Scientist: How does a small helical protein grip a surface that mixes exposed nonpolar side chains with polar groups that water already satisfies? That is the problem at this site on a nucleotidyltransferase family protein.

The target sequence is: MNATKNIATLIMAAGSSSRMGQPKQLLPWNNTTLIENAITNALQLDTSKTIVVLGANSEQIISKIESYPIEIIHNPNWEKGLGNSIAFGVNHIKNNNPIDGVLVVLADQPLIHSSYLKEVVSVFNANKHQIIATKYPNGKSGVPALFDTFYLEELSIIDGDKGAKAILEKYADSVITIQLDTSILDVDTEEDYNKLKSLRGATRTLKL

The starting 66-residue minibinder is: MSSFSNPEWAREYLANPESAARYRAFIRRFLEARGGPAAEELLRELDRVPDPDLAGAWREVLRVLN

Predicted complex (target, then binder):
């Protein structure tokens, strides 16, 4: 077993928060925060590096996560939407090191655990033009998604609010989906956060 | 802690002493939060791991505990 997959993990945390008075990335989750939960899950993967893309409230968030073995980058155009921030992160990756793929995850999906992300990575075969995407109970596919290096140029120029959805639709024949049993959901409002807290009964206190 | 090779990225990252210190601190915090006899043994071993070997050590931690 010497085939280390050279996959960069891109944690998207650039969005602005709800009307909660603090950045959603810093909302408590178990004994940590949403962003720290996402970082800890990513660091449990057999991948090369973990990169966090910040935007809104970046200085507050940086002080909380700078002690982790991650790379932190700031998208000055974060207001242009998730697609722009994904493109920003992919451009950073393209310009630094050769890689086999990019795993895109969202910091505001706390019920997506490291075990699921490990399955995504395990299905991926480098240089086969694969996209591994998450299929939700509503039948739609999205992130977490792992893109072969073949797609990075096109990912580097996406924009708008849709994230990578257009790429998934354009290359549907190359997409392998993994069904996620939980219908879970981004944290965008206080109601979302409270709902997710009530659903985490299967995920007790994290000792990570 | 030896069944996996270090990726190219890890060598560059761990060559920076501040980065290596962050990596070691993260592994320590992870093991302390996990607890138990296996984690305690790995904590003792962590102190002897040279900085360049920390990524391999982390993979071994994950292999043993997961």
């Amino acid at each position: 077993m010497n085939a280390t997959k050279n996959i960069a993990t891109l944690i998207m945390a650039a969005g602005s928060s709800s009307r909660m008075g603090q950045p959603k990335q810093l909302l408590p989750w178990n004994n940590t925060t949403l962003i720290e939960n996402a970082i800890t899950n990513a660091l449990q993967l057999d991948t090369s590096k973990t990169i966090v893309v910040l935007g809104a409230n970046s200085e507050q968030i940086i002080s909380k996560i700078e002690s982790y073995p991650i790379e932190i980058i700031h998208n000055p155009n974060w207001e242009k939407g998730l697609g722009n921030s994904i493109a920003f992160g992919v451009n950073h990756i393209k310009n630094n090191n050769p890689i086999d793929g990019v795993l895109v995850v969202l910091a505001d999906q706390p019920l997506i655990h490291s075990s699921y992300l490990k399955e995504v990575v395990s299905v991926f075969n480098a240089n086969k033009h694969q996209i591994i995407a998450t299929k939700y109970p509503n039948g739609k596919s999205g992130v977490p998604a792992l893109f072969d290096t073949f797609y990075l140029e096109e990912l580097s120029i996406i924009d708008g609010d849709k994230g990578a959805k257009a790429i998934l639709e354009k290359y549907a024949d190359s997409v392998i989906t993994i069904q996620l049993d939980t219908s879970i959901l981004d944290v965008d409002t206080e109601e979302d956060y409270n709902k997710l807290k009530s659903l985490r009964g299967a995920t007790r206190t994290l000792k990570l | 802690m030896s069944s996996f090779s270090n990726p190219e990225w890890a060598r560059e990252y761990l060559a920076n002493p501040e980065s290596a210190a962050r990596y070691r601190a993260f592994i320590r915090r992870f093991l302390e939060a996990r607890g138990g006899p296996a984690a305690e043994e790995l904590l003792r071993e962590l102190d002897r791991v040279p900085d360049p070997d920390l990524a391999g050590a982390w993979r071994e931690v994950l292999r043993v505990l997961n």

Colleague: All structures and binding effects here are computational predictions, not experimental measurements. In the starting complex, the binder's Tyr13, Tyr23 and Phe26 gather around Pro69 in a target loop, while its Phe26, Phe30, Trp58 and Leu62 cover the target helix bearing Leu43 and Gln44. The binder's Trp9 lies against target Ser48 and Lys49, and its Arg59 forms a salt bridge with target Asp46.

Scientist: What happens with F4M+R22F+A33R?

Colleague: The variant is far less likely to bind, by the model, and has no reliable pose. In the binder's second helix, Arg22 hydrogen-bonds to the backbone of target Glu66 and rests on Ser67. Phenylalanine cannot make that bond, a plausible cost, though the two mutations at noncontacting positions could also contribute.

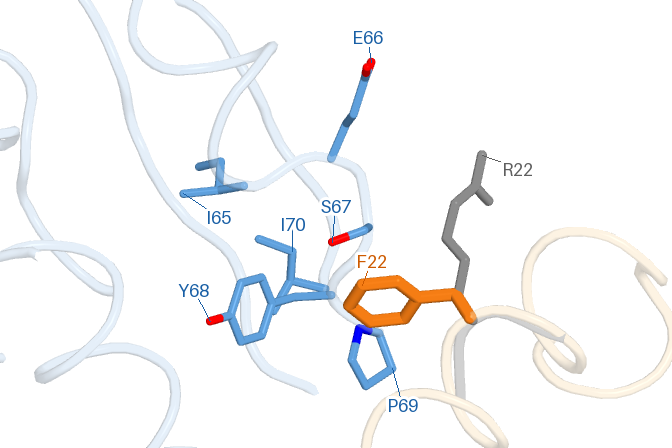
R22F overlaid on the earlier pose near target Glu66 and Ser67, with the old side chain gray, the new one orange and target residues blue. In every panel, a dashed line is a polar contact in that particular model; the text counts only contacts that most of the models share.

Scientist: And A33Q, in that same helix?

Colleague: Predicted binding is essentially unchanged. Neither alanine nor glutamine holds a steady contact with the target, so the starting design remains the current lead.

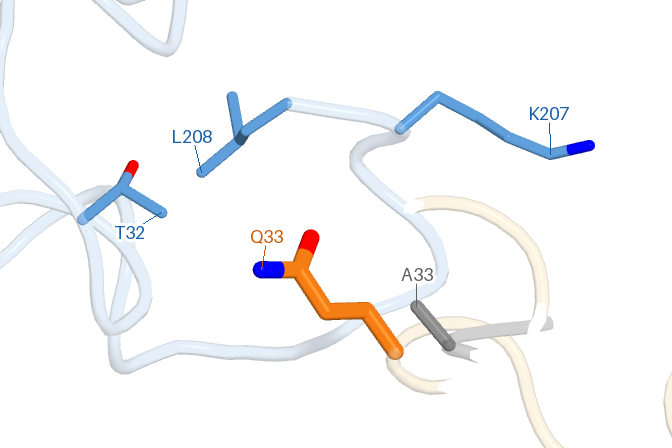
A33Q with target Thr32, Lys207 and Leu208.

Scientist: How does S5T+E12D+R29L fare?

Colleague: The model finds it much less likely to bind and cannot place it confidently. The original side chains only graze the target: Ser5 at its Asn2 and Thr4, Glu12 at its Asn97, and Arg29 at its Ser67 and Tyr68. Such light contacts don't explain the drop.

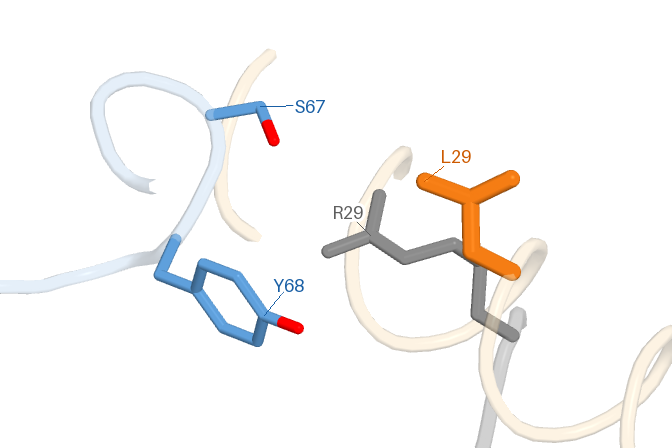
R29L beside target Ser67 and Tyr68.

Scientist: What about E12D+F26Y+L62F?

Colleague: Binding becomes far less likely in the prediction, with no dependable pose. The binder's Phe26 nestles against target Leu43, Tyr68 and Pro69, and its Leu62 against Gln44. An added hydroxyl or a bulkier ring might crowd that packing, but neither effect is separable from shortening Glu12.

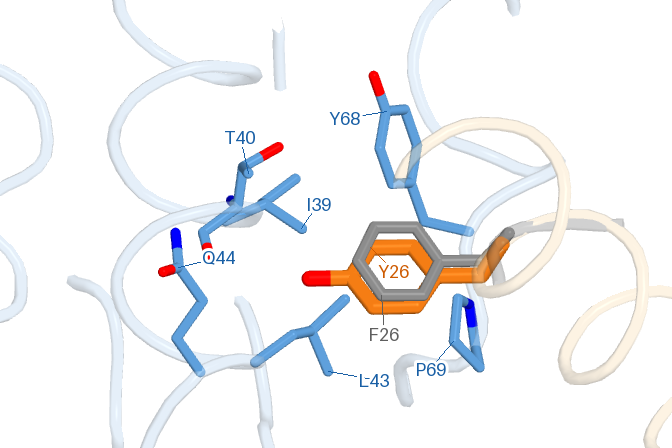
F26Y overlaid on the earlier pose among target Leu43, Gln44, Tyr68 and Pro69.

Scientist: Suppose F4M is made alone.

Colleague: That design is more likely to bind, by the model, and becomes the current lead. In the binder's opening loop, Phe4 has no steady contact, whereas flexible methionine brushes target Asp46. That is a thin explanation for the gain, but F4M alone evidently doesn't account for the first trial's loss.

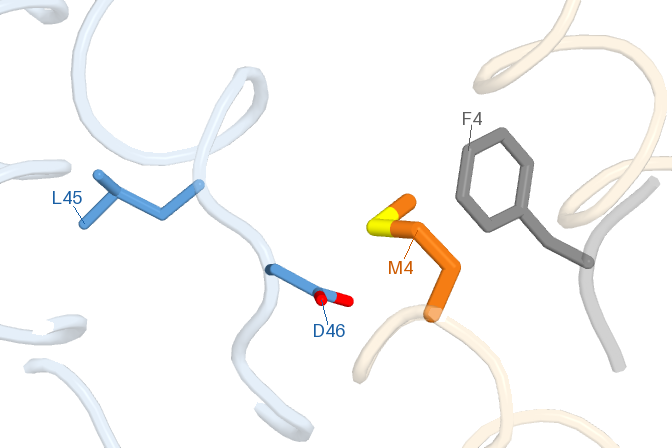
F4M near target Leu45 and Asp46, with the old binder overlaid on the new pose.

Scientist: From there, what does M4F+P7S+P50S do?

Colleague: The predicted chance of binding rises again, and this becomes the current lead. Unlike the proline it replaces, the binder's Ser7 sits against target Ser48 and hydrogen-bonds to its backbone. The restored Phe4 and the loop residue Ser50 make no steady contact. The pose shifts, separating the binder's Trp9, Arg22 and Phe26 from target Ser48, Tyr68 and Thr40, respectively. The new bond is an attractive explanation, though this trial doesn't isolate it.

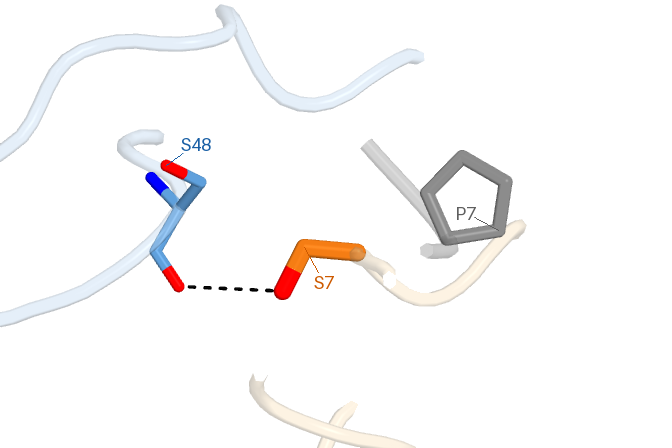
P7S beside target Ser48.

Scientist: How about S2I+S3R+V49A, all in binder loops?

Colleague: It is much less likely to bind, according to the model. None of these positions holds a target contact before or after, so the contacts offer no explanation.

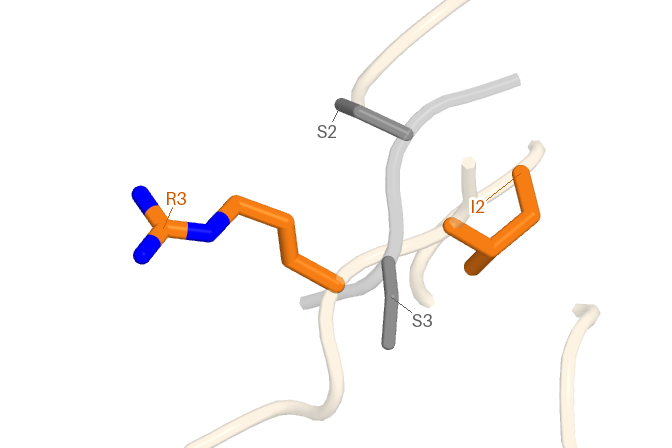
S2I and S3R, with no target residue close enough to draw.

Scientist: And S2I+S3R+A33Q?

Colleague: This too is less likely to bind by prediction, though the drop is smaller. The binder's Gln33 now skims target Asn31, while Ile2 and Arg3 remain out of contact. A33Q was neutral earlier, which casts suspicion on the shared pair, although the surrounding design has since changed.

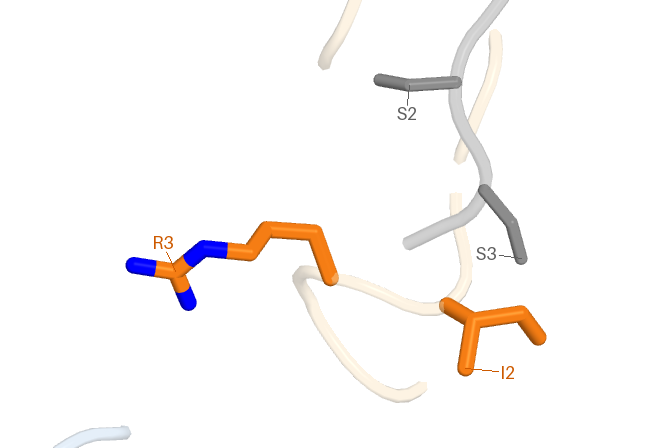
S2I and S3R, with the old binder overlaid on the new pose and no target residue close enough to draw.

Scientist: What does S5V do in that opening loop?

Colleague: The model rates it about as likely to bind as the current lead, which stays. Serine and valine both just brush target Thr4, so the hydroxyl appears dispensable.

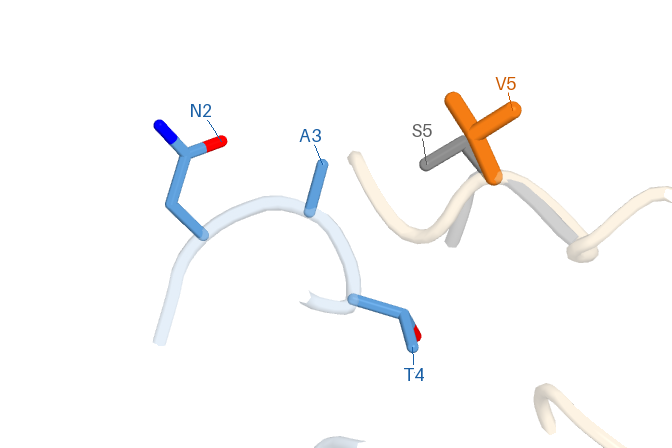
S5V near target Asn2, Ala3 and Thr4.

Scientist: And if the mutations are S3R+N6D+E12S?

Colleague: The model makes that design more likely to bind, and it takes over as the current lead. None of these positions contacts the target steadily, before or after. Aspartate can stabilize the start of a helix, so Asp6 might help organize the binder's first helix, but that is conjecture. Arg3 is evidently acceptable in this combination.

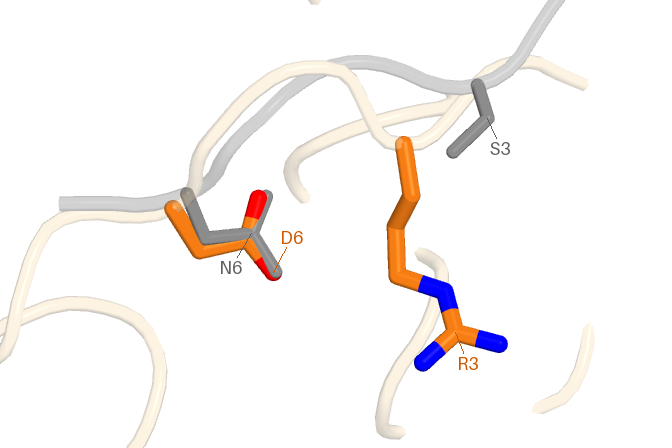
N6D and S3R, with no target residue close enough to draw.

Scientist: What comes of Y13F+S50P+R59V?

Colleague: A variant far less likely to bind, by the model. In the current lead's first helix, Tyr13 hydrogen-bonds to the backbone of target Tyr68. Phenylalanine keeps the packing on target Pro69 but lacks the hydroxyl for that bond. Val59 loses arginine's light touch on target Thr4 and Asp46, and position 50 stays out of contact. The pose also moves, breaking the binder's hydrogen bonds from Ser7 to target Ser48 and from Glu8 to target Asn97. No single mutation can take the blame.

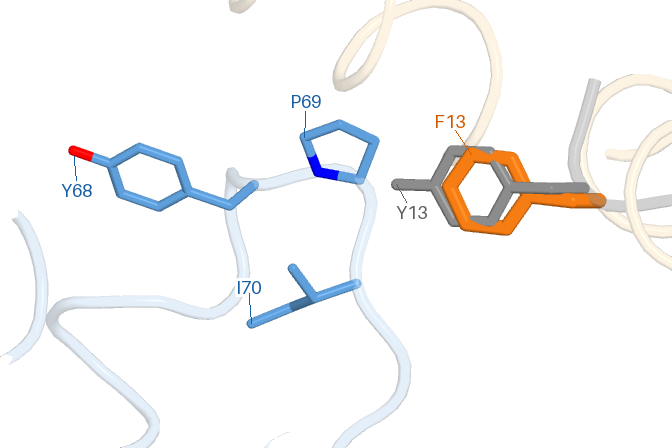
Y13F beside target Tyr68, Pro69 and Ile70.

Scientist: What of W9R+Y23I+F30L?

Colleague: Its modelled likelihood of binding falls sharply, and no convincing pose emerges. In the current lead, Trp9 covers target Lys49, Pro69 and Ile70, Tyr23 meets Pro69, and Phe30 lies on Thr40 and Gln44. Removing these rings together probably sacrifices broad packing surfaces, and Arg9 would bring positive charge near the target's lysine.

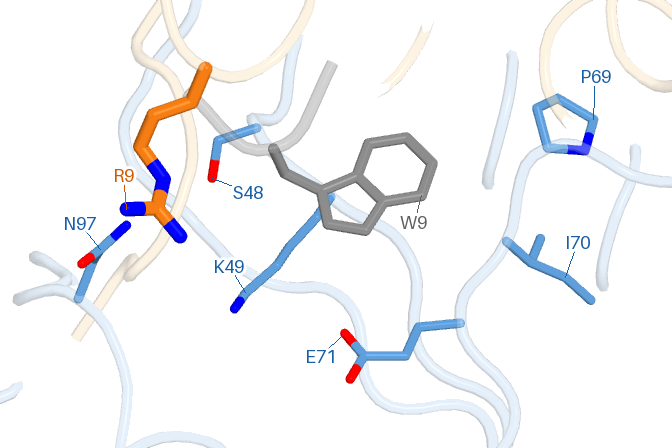
W9R overlaid on the earlier pose near target Lys49, Pro69 and Ile70.

Scientist: How does E8R+Y23Q+L65F compare?

Colleague: It is far less likely to bind in the model, which settles on no trustworthy pose. Arg8 reverses the charge of the binder's hydrogen-bond partner for target Asn97, and Gln23 removes a ring from target Pro69. Aromatic faces suit proline, so that loss may matter. The binder's Leu65 has no steady target contact, but enlarging it could disturb the fold.

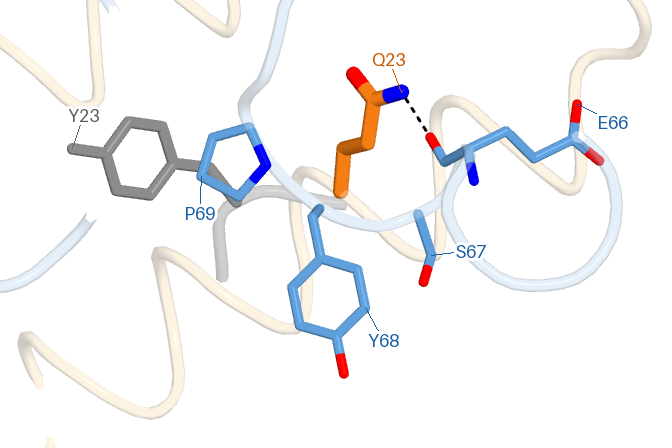
Y23Q near target Ser67, Tyr68 and Pro69.

Scientist: What about S7V on its own?

Colleague: That one mutation leaves the design much less likely to bind, by prediction. Valine has no hydroxyl, and both the hydrogen bond and the packing with target Ser48 disappear. As the pose shifts, the binder's Glu8 releases target Asn97, and its Trp9 slides off Pro69 and Ile70 onto Ser48. Its Arg59 regains the salt bridge with target Asp46, without rescuing the result. Ser7 appears to hold this edge of the interface in register.

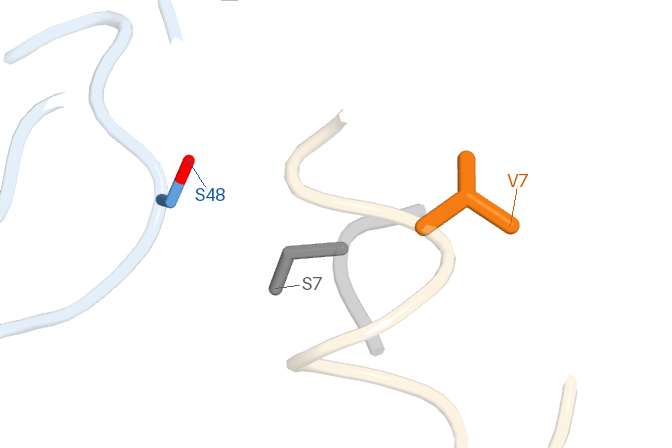
S7V beside target Ser48.

Scientist: And Y13F+R29H+A33S?

Colleague: By the model, binding is far less likely and the pose uncertain. The binder again loses the hydroxyl that bonds to target Tyr68's backbone. Its Arg29 only grazes target Ser67 and Tyr68, and its Ala33 has no steady contact. Both Y13F variants fare poorly, which suggests the hydroxyl matters, but both carry other mutations.

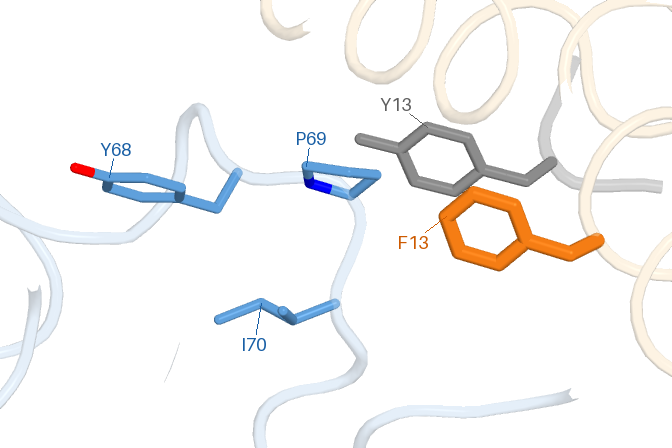
Y13F with target Tyr68, Pro69 and Ile70.

Scientist: What does R59L do in the binder's fourth helix?

Colleague: The model judges it much less likely to bind. Arginine lightly touches target Thr4 and Asp46, while leucine brushes only Asp46. Elsewhere, the bond from binder Glu8 to target Asn97 is lost. These changes seem small for such a drop. Positive charge near the aspartate may help even without a steady salt bridge, which would also fit the Val59 variant.

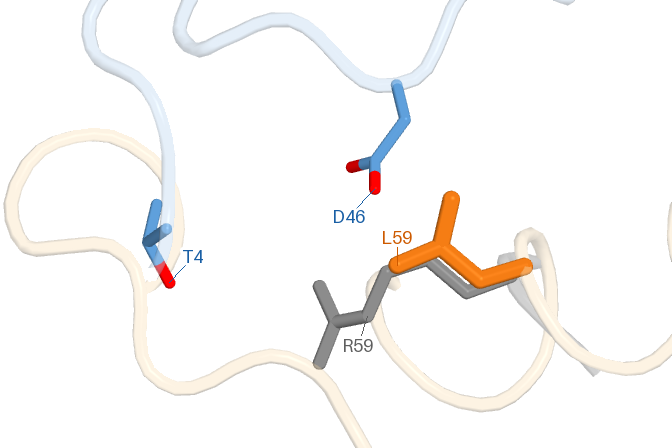
R59L near target Thr4 and Asp46.

Scientist: How does E8M+W9R+L65V turn out?

Colleague: It is predicted to be far less likely to bind, with no credible pose. Met8 is a poor substitute for glutamate in bonding to target Asn97, and Arg9 again removes the indole spanning target Lys49, Pro69 and Ile70. Trimming the binder's noncontacting Leu65 might loosen the fold. The individual costs remain unresolved.

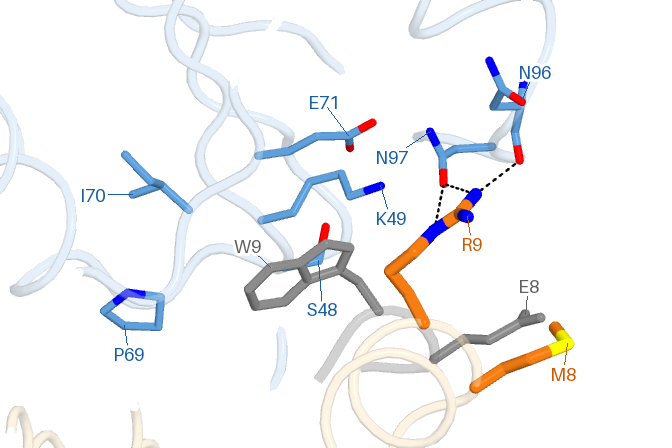
W9R and E8M near target Lys49, Pro69, Ile70 and Asn97.

Scientist: Which design comes out best overall?

Colleague: The one carrying S3R+N6D+P7S+E12S+P50S, with position 4 back at phenylalanine. By the model it is far more likely to bind than the start, and its interface is confidently predicted.

Its sequence is: MSRFSDSEWARSYLANPESAARYRAFIRRFLEARGGPAAEELLRELDRVSDPDLAGAWREVLRVLN

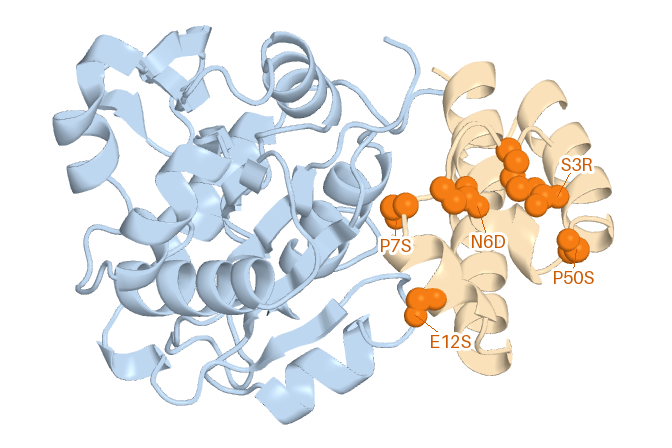
The final complex, with the target pale blue, the binder pale orange and side chains that differ from the start as orange spheres.

Scientist: So what does this target want from a binder?

Colleague: The predictions favor aromatic packing bordered by well-placed hydrogen bonds. The binder's Trp9, Tyr13, Tyr23 and Phe26 surround target Pro69, and its Arg22 rests on Ser67. Its Phe26, Phe30, Trp58 and Leu62 cover the helix around target Leu43 and Gln44. Hydrogen bonds run from the binder's Ser7, Tyr13 and Trp58 to the backbones of target Ser48, Tyr68 and Leu43, respectively, and from its Glu8 to target Asn97.

Single mutations give the clearest guidance: keep the small, polar serine at binder position 7 and arginine at 59, avoiding nonpolar replacements, while positions 5 and 33 tolerate valine and glutamine, respectively. The combined mutations argue more tentatively against removing the aromatic rings, Tyr13's hydroxyl or Glu8's carboxylate, and against introducing Ile2. Even positions that make no target contact need care, because changes there move predicted binding in both directions.